# Reading a minibinder's interface with a phosphatase domain

A phenylalanine sits on a helix, beside the edge of a β-sheet. It marks our site on a tyrosine-specific protein phosphatase domain-containing protein from Herpetosiphonaceae, of which the sequence here may be a single domain.

Target: MGTRRLYRRLGGKVVPRASQITDQLYLGGFFDEHDWQILHTQGVRVTVNLQAERQDRFGSLGNEGYLWLPTQDRQAPTTEALQQGVAFVQQATKAGHKVLIHCHAGMSRSATLCTAVLIAEGMSLDNAWNLVKERRPIVHLHPWQRQALEQFAHDWAQQGATS

Starting 72-residue minibinder: QDRELPGILVYKDENGKRYLEFFYQNDDGSIETSAVELPPGVTVDPSTREFTFSDDADEEELRKFLEELRRQ

Co-folded model of the target and the binder:
Amino acid sequence: MGTRRLYRRLGGKVVPRASQITDQLYLGGFFDEHDWQILHTQGVRVTVNLQAERQDRFGSLGNEGYLWLPTQDRQAPTTEALQQGVAFVQQATKAGHKVLIHCHAGMSRSATLCTAVLIAEGMSLDNAWNLVKERRPIVHLHPWQRQALEQFAHDWAQQGATS
Amino acid sequence: QDRELPGILVYKDENGKRYLEFFYQNDDGSIETSAVELPPGVTVDPSTREFTFSDDADEEELRKFLEELRRQ
Repeated sequence: MGTRRLYRRLGGKVVPRASQITDQLYLGGFFDEHDWQILHTQGVRVTVNLQAERQDRFGSLGNEGYLWLPTQDRQAPTTEALQQGVAFVQQATKAGHKVLIHCHAGMSRSATLCTAVLIAEGMSLDNAWNLVKERRPIVHLHPWQRQALEQFAHDWAQQGATS
Repeated sequence: QDRELPGILVYKDENGKRYLEFFYQNDDGSIETSAVELPPGVTVDPSTREFTFSDDADEEELRKFLEELRRQ
């Protein structure tokens, strides 16, 4: 009767492989086909992969959307990657999809994009990051990742306003 | 020669029609999208970009779809 849980050990802690941030937004680390079966059962059909080191594999269950934004470990996604990732995620969630944004550990690269999506939905950077930390406490932003989000927030505000 | 691989999304509109949408990023960073109606009997794996056609898919609809895909 119980739902299978996606957990792994990171730095001596037991953490979920994916965390639900909002109704439609999931943030996590890498997944194999077994993990995908569990995510698929939860309704996730779309992924955004920020790993430069590997592609996603879905097996026979397949998926309904995929965006690969290769970002080296411990680096910030480029401004262009954040813009593309946000646009893709916004269309996917508007269409009713649940989306997993992920990298290897689900702590920094993917957390950066996840925060950018929340900013694009109208949250301040600080509130967006606080929500991500609340739902996935292991997340961490390097200073250059925060700088990328500050630039994204500025650029996003300019696109939505005549300034 | 693969230069930039777009993001790919499959979804239904409010009328139940299925679409395949491509997300391209231009050199200046701007996002360009285009969508093609996905006919009955056609599925796609967005990660591999492979299409599957059912045996009973309508040949004329498939031909139109393939022509539209070439514009992507």

Every structure and outcome here comes from computational prediction of the interface, not from measurement.

The binder's first strand pairs with the target's backbone at Glu64 and Tyr66, while its sheet faces the target helix bearing Gln84, Phe88 and Gln91. Mutations are always in the binder, and each step is compared with the incumbent, the best design so far.

## Step 1: p.Gly7Trp and p.Leu9Phe

Q: In the first strand, Gly7 grazes the target's Tyr66, Leu67, Gln84 and Phe88, and Leu9 nestles among its Val46, Phe88, Gln91, Ala92 and His97. Are p.Gly7Trp and p.Leu9Phe together harmful or helpful?

A: Very harmful, the prediction says. The complex can no longer be modelled with confidence. Two large rings may overcrowd the interface, though we cannot apportion the blame.

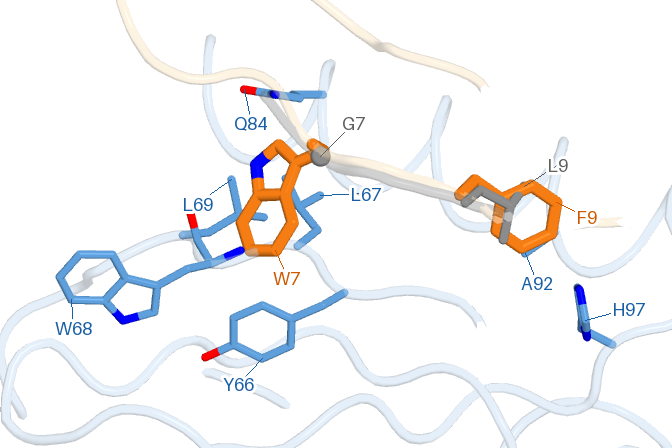
p.Gly7Trp and p.Leu9Phe laid onto the earlier pose near target Tyr66, Leu67 and Ala92, with old side chains gray, new ones orange and target residues blue. Here and below, any dashes link polar atoms that lie close in one sampled model; the text follows the consensus of the predictions, so the two can differ.

## Step 2: p.Leu9Phe

Q: Leu9 occupies that largely hydrophobic patch by target Val46 and Phe88. Does p.Leu9Phe alone impair binding?

A: Yes, predicted binding is impaired. The ring reaches target Ala95 but loses Val46, and hydrogen bonds from binder Glu21 to target Gln91 and binder Asp45 to target Asn63 disappear. Branched leucine probably fits this hollow better than a flat ring.

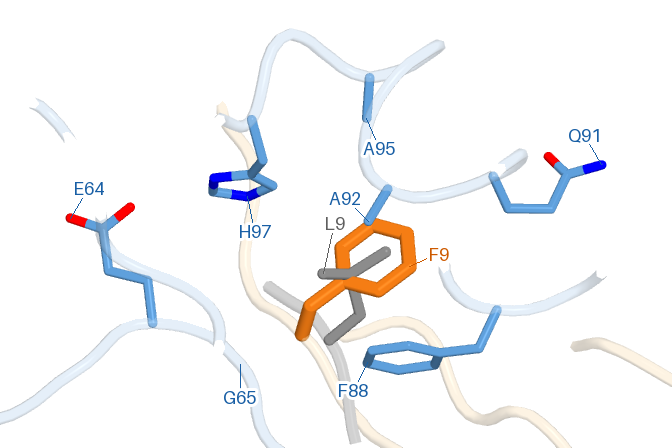
p.Leu9Phe with target Phe88, Gln91, Ala92, Ala95 and His97.

## Step 3: p.Pro6Asn

Q: Pro6, early in the first strand, has no lasting contact with the target. After p.Pro6Asn, does the binder bind more or less avidly?

A: More avidly, in the model, and this becomes the incumbent. Asn6 pairs backbone to backbone with target Trp68 and hydrogen-bonds to target Gln84. Proline lacks a backbone NH, so replacing it plausibly lets the strand pairing extend. Binder Tyr11 and the backbone of Tyr24 gain hydrogen bonds to target Gln91 and Gln84 respectively, while binder Gln25 loses its bond to target Glu80.

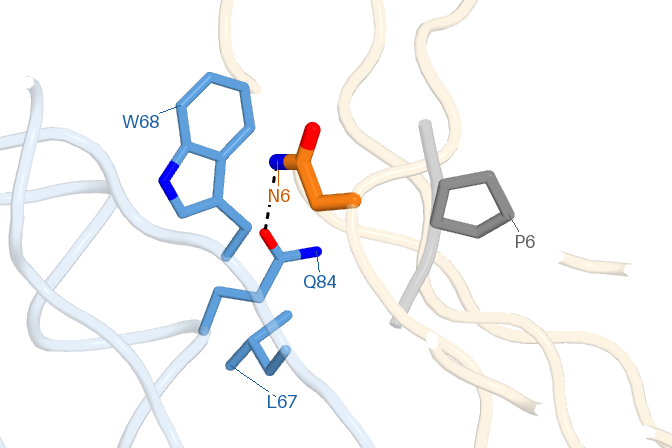
p.Pro6Asn with target Leu67, Trp68 and Gln84.

## Step 4: p.Ile8Leu and p.Val10Ala

Q: Both first-strand residues bond through their backbones, Ile8 to target Tyr66 and Val10 to target Glu64 and His97. How would p.Ile8Leu with p.Val10Ala change the interaction?

A: They are predicted to strengthen it, and both join the incumbent. Those backbone bonds persist, while binder Tyr11 loses its hydrogen bond to target Gln91. Shedding two β-branched side chains might let the strand settle, but the contacts show no cause, and neither mutation is tested alone.

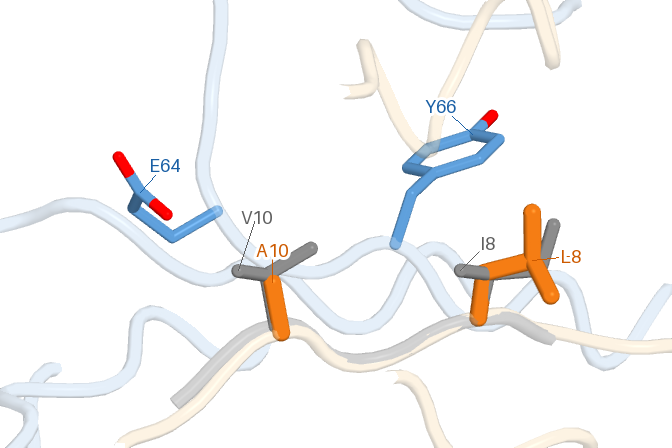
p.Ile8Leu and p.Val10Ala with target Glu64 and Tyr66.

## Step 5: p.Leu66Lys

Q: Leu66 lies in the binder's helix, away from the target. How would p.Leu66Lys change engagement?

A: It strengthens computed engagement and is carried forward. Lys66 makes no steady contact either, so the interface leaves this gain unexplained.

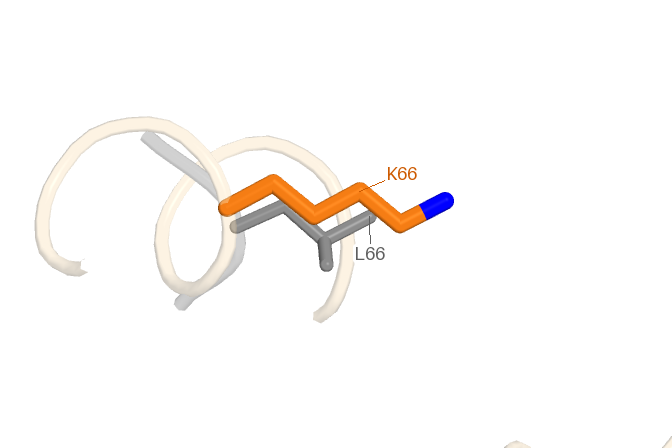
p.Leu66Lys, with no target residue close enough to draw.

## Step 6: p.Lys12His and p.Ser47Leu

Q: Lys12, in the first strand, has no regular target partner, and loop residue Ser47 rests against target Phe58. Will the target be bound less tightly after p.Lys12His and p.Ser47Leu?

A: Yes, far less tightly, by prediction. His12 hydrogen-bonds to the backbone of target Ala95, but Leu47 loses Phe58, and binder Phe23 and Pro46 part from target Gln84 and Gly65. A new hydrogen bond is no guarantee of a better design.

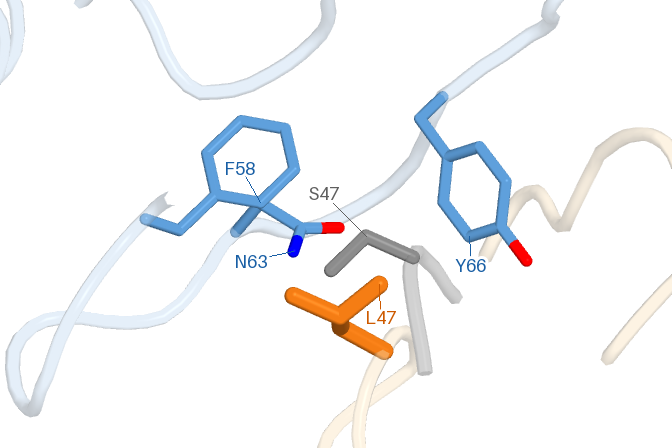
p.Ser47Leu with target Phe58, Asn63 and Tyr66.

## Step 7: p.Tyr24Leu and p.Gln25His

Q: In the second strand, Tyr24's backbone bonds to target Gln84, and Gln25 brushes target Glu80 and Gln84. Are p.Tyr24Leu and p.Gln25His harmful or helpful?

A: Harmful, as modelled. Leu24 keeps the backbone bond and binder Phe23 gains target Leu67, but His25 has no steady contact. These small shifts do not identify a culprit.

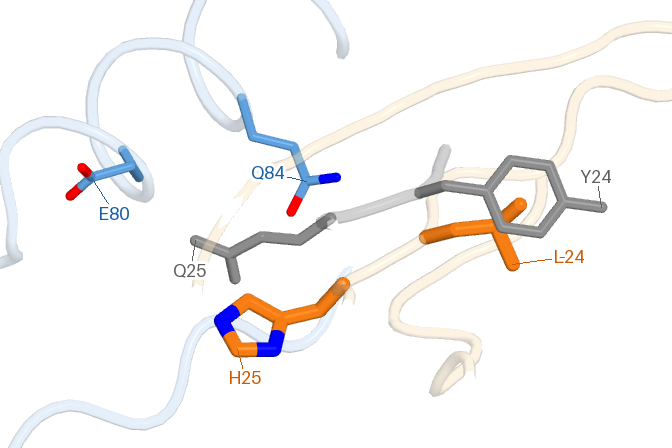
p.Tyr24Leu and p.Gln25His with target Glu80 and Gln84.

## Step 8: p.Tyr11Phe and p.Glu21Asp

Q: First-strand Tyr11 lies against target Gln91 and Ala95, and second-strand Glu21 just reaches Gln91. Do p.Tyr11Phe and p.Glu21Asp impair binding?

A: Yes, binding is expected to suffer. One removes a hydroxyl and the other shortens an acid, yet both residues keep their contacts, leaving no visible explanation.

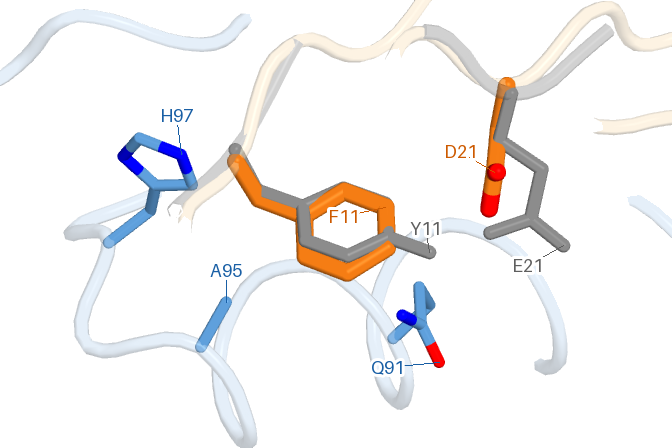
p.Tyr11Phe and p.Glu21Asp with target Gln91, Ala95 and His97.

## Step 9: p.Lys12His

Q: Lys12 holds no steady target contact. After p.Lys12His alone, does the binder bind more or less avidly?

A: Much less avidly, the model suggests. His12 only skims target Ala95, binder Tyr11 loses that residue, and binder Asn6 and Tyr24 lose their hydrogen bonds to target Gln84. Histidine may nudge the sheet out of position, and it could account for the loss in step 6.

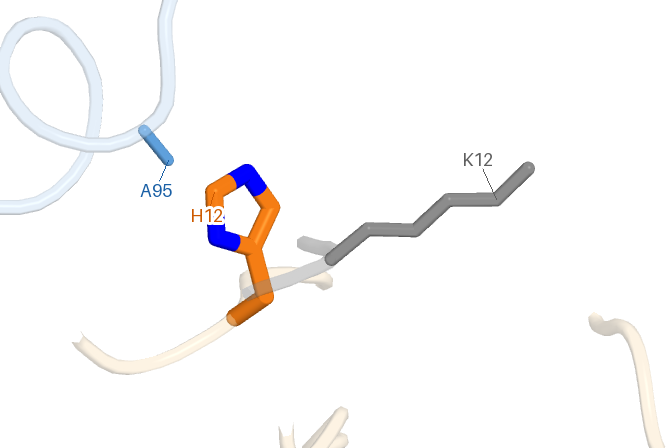
p.Lys12His with target Ala95.

## Step 10: p.Ser47Leu

Q: Ser47 touches target Phe58 from its loop. How would p.Ser47Leu alone change the interaction?

A: The predicted interaction stays about the same, and the incumbent stands. Leu47 meets target Phe58 and Tyr66. Leucine suits aromatic neighbours, but perhaps this peripheral contact is too exposed to add much.

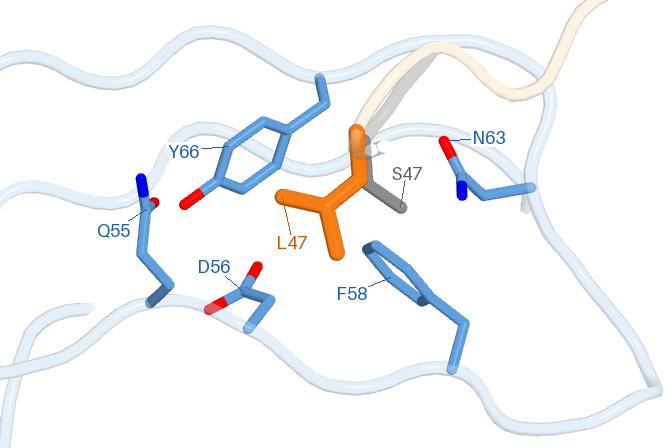
p.Ser47Leu with target Phe58, Asn63 and Tyr66.

## Step 11: p.Gly7Ile

Q: Gly7 lies lightly against target Tyr66 and Leu67, within the paired strand. How would p.Gly7Ile change engagement?

A: It sharply weakens predicted engagement, and no reliable placement emerges. Both bulky replacements here, tryptophan in step 1 and now isoleucine, end this way, which suggests that the close approach leaves little room for a side chain.

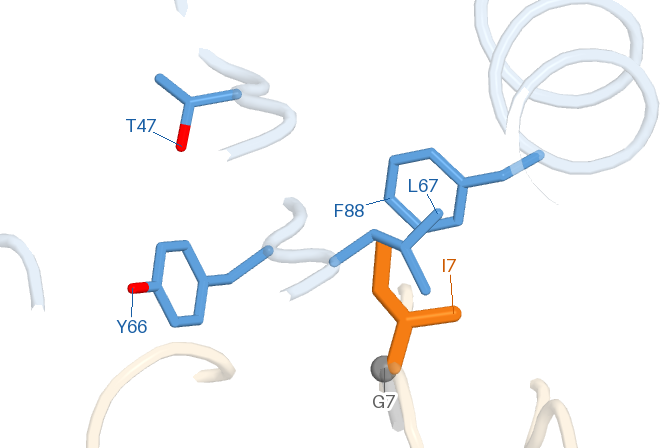
p.Gly7Ile laid onto the earlier pose near target Thr47, Tyr66, Leu67 and Phe88.

## Step 12: p.Tyr11Phe

Q: Tyr11 covers target Gln91 and Ala95. Will the target be bound less tightly after p.Tyr11Phe alone?

A: Yes, much less tightly in the computation, a larger loss than in step 8. Phe11 keeps both contacts, but binder Phe23 and Ile31 lose target Gln84 and Gln83. The hydroxyl seems to matter, perhaps through occasional bonding to Gln91, although the incumbent shows no steady bond there.

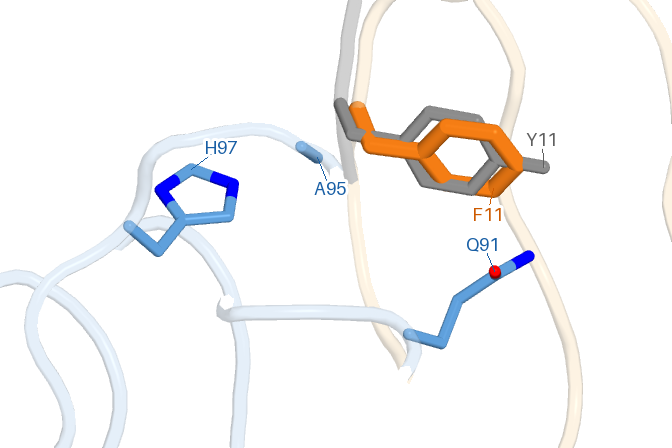
p.Tyr11Phe with target Gln91, Ala95 and His97.

## Step 13: p.Pro40Glu

Q: Pro40 sits in a binder loop, clear of the target. Is p.Pro40Glu harmful or helpful?

A: Neither, according to the prediction, so it is not kept. Glu40 also finds no partner, and its charge presumably faces solvent.

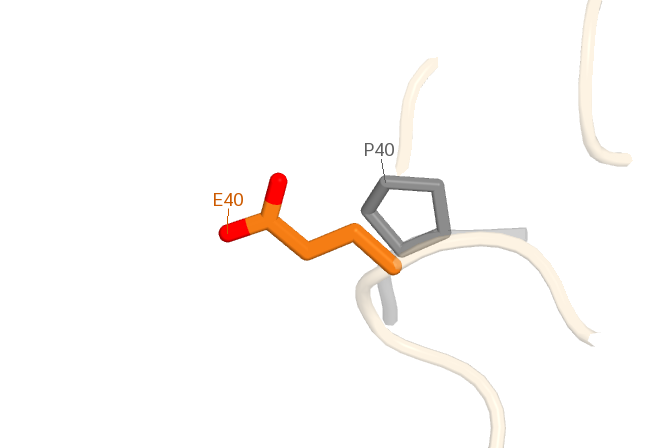
p.Pro40Glu, with no target residue close enough to draw.

## Step 14: p.Ala10Ser and p.Tyr24Gln

Q: Ala10's backbone bonds to target Glu64 and His97, and Tyr24's to target Gln84. Do p.Ala10Ser and p.Tyr24Gln impair binding?

A: Yes, modelled binding is severely impaired. Ser10 adds a hydrogen bond to Glu64, but Gln24 and binder Asn6 both let go of Gln84. Tyr24 may help support the sheet, since both variants replacing it fare worse, but each carries a second mutation.

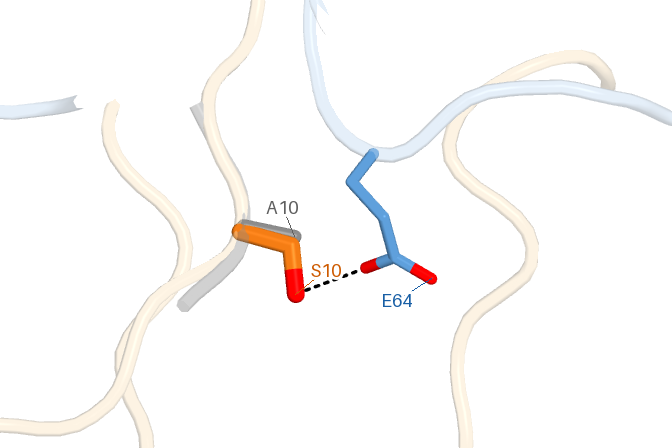
p.Ala10Ser with target Glu64.

## Step 15: p.Ile31Pro

Q: Third-strand Ile31 leans on target Gln83 and Gln84. After p.Ile31Pro, does the binder bind more or less avidly?

A: Neither; predicted binding looks about unchanged, and the incumbent stays. Pro31 keeps Gln84 and loses Gln83. Proline often disrupts strands, so its tolerance suggests an undemanding position.

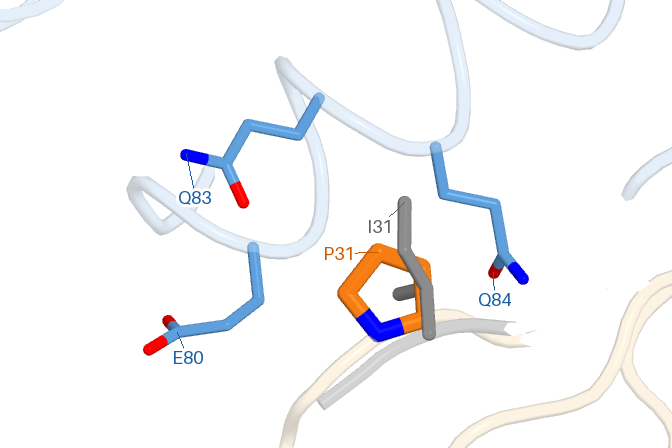
p.Ile31Pro with target Glu80, Gln83 and Gln84.

## Step 16: p.Tyr11Glu

Q: Tyr11's ring rests on target Gln91 and Ala95. How would p.Tyr11Glu change the interaction?

A: It would greatly weaken it, the model predicts. Glu11 scarcely meets either residue, and binder Phe23, Tyr24 and Ile31 lose contacts with target Gln84 or Gln83. Taken with phenylalanine, this suggests that neither a ring nor a polar tip suffices alone; tyrosine supplies both.

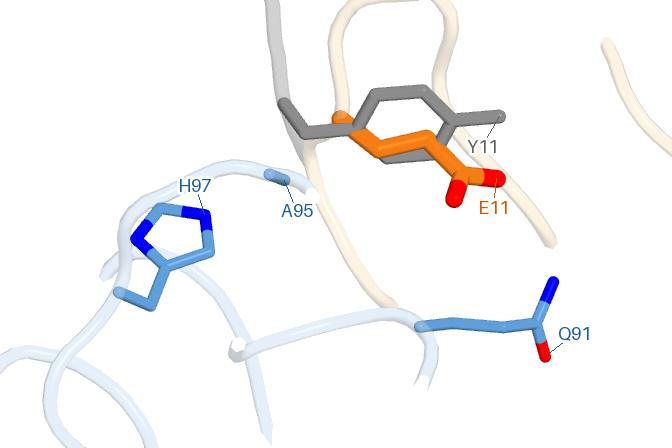
p.Tyr11Glu with target Gln91, Ala95 and His97.

## Step 17: p.Leu8Tyr and p.Phe23Leu

Q: Leu8 pairs with the backbone of target Tyr66, and second-strand Phe23 presses against target Gln84 and Phe88. How would p.Leu8Tyr with p.Phe23Leu change engagement?

A: Computed engagement weakens greatly. Tyr8 adds contacts with target Asn63, Gly65 and Tyr66, including a hydrogen bond to Asn63. However, Leu23 retains only Phe88, and binder Tyr11 leaves target Gln91 and Ala95. Either ring change could pull the binder away from the helix.

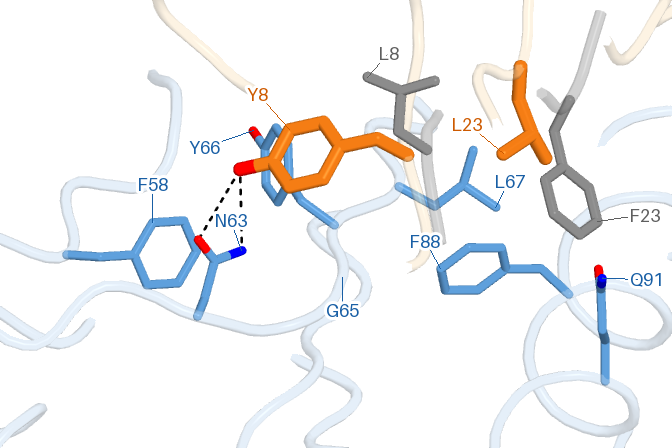
p.Leu8Tyr and p.Phe23Leu with target Asn63, Gly65, Tyr66 and Phe88.

## Step 18: p.Gln25Leu and p.Ser47Lys

Q: Gln25 lightly meets target Glu80 and Gln84, and Ser47 touches target Phe58. Will the target be bound less tightly after p.Gln25Leu and p.Ser47Lys?

A: Yes, it is expected to be bound far less tightly. Leu25 only brushes Gln84, and Lys47 trades Phe58 for target Gly59 and Ser60. Binder Pro46 gains a backbone bond to target Asn63, while binder Phe23 loses Gln84. The binder may have shifted, though we cannot say which mutation moves it.

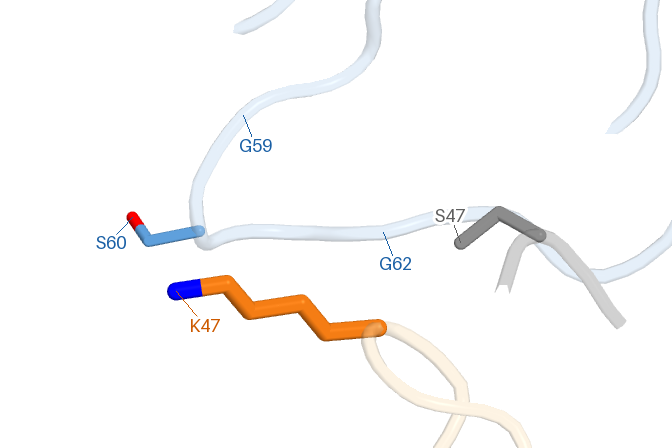
p.Ser47Lys near target Gly59, Ser60 and Gly62, with the old binder laid onto the new pose.

## Step 19: p.Leu8Lys and p.Tyr11Val

Q: Leu8 bonds to the backbone of target Tyr66, and Tyr11 contacts target Gln91 and Ala95. Are p.Leu8Lys and p.Tyr11Val harmful or helpful?

A: Predicted to be very harmful, with no trustworthy model of the complex. Valine offers neither ring nor hydroxyl, which fits the other losses at position 11, but Lys8 may also contribute.

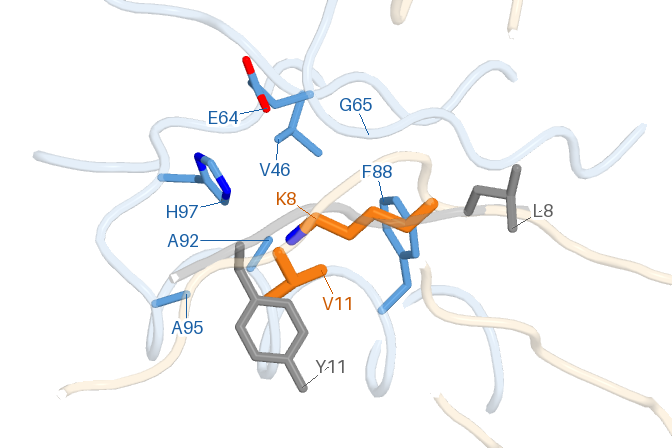
p.Leu8Lys and p.Tyr11Val laid onto the earlier pose near target Glu64, Gly65, Ala95 and His97.

## What this target wants

The best design is that of step 5, carrying p.Pro6Asn, p.Ile8Leu, p.Val10Ala and p.Leu66Lys. It is predicted to bind far better than the start, with a confidently modelled interface.

Final design: QDRELNGLLAYKDENGKRYLEFFYQNDDGSIETSAVELPPGVTVDPSTREFTFSDDADEEELRKFKEELRRQ

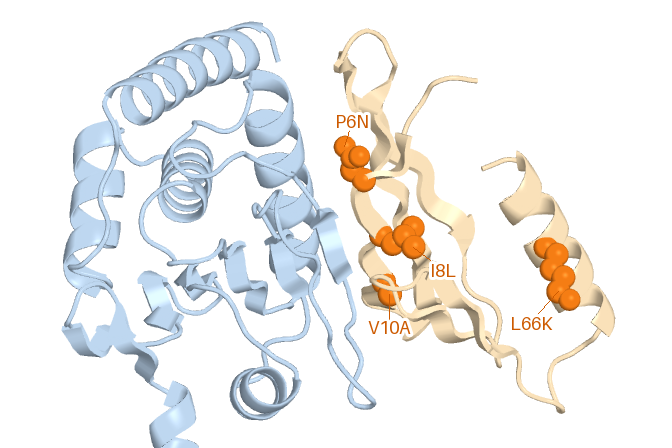
The final complex, with the target pale blue, the binder pale orange and side chains that differ from the start as orange spheres.

The predictions favor a binder strand that extends the target's sheet, with Asn6, Leu8 and Ala10 pairing with target Trp68, Tyr66 and Glu64. Position 6 seems to need a backbone NH, and position 7 is best left as glycine.

Against the target's helix, they favor leucine at binder position 9, between target Val46 and Phe88, and tyrosine at 11, over target Gln91 and Ala95. Binder Phe23 and Tyr24 contact target Gln84, and Phe23 also Phe88; both are worth retaining, though neither is tested alone. Binder Pro46 and Ser47 meet the target's loop at the margin.

Lysine is favored at binder position 66 for reasons unseen, while positions 31, 40 and 47 each tolerate a substitution. The predictions argue against bulk at 7, phenylalanine at 9, replacing Tyr11 and histidine at 12, and against buying new contacts at the cost of the hold on target Gln84.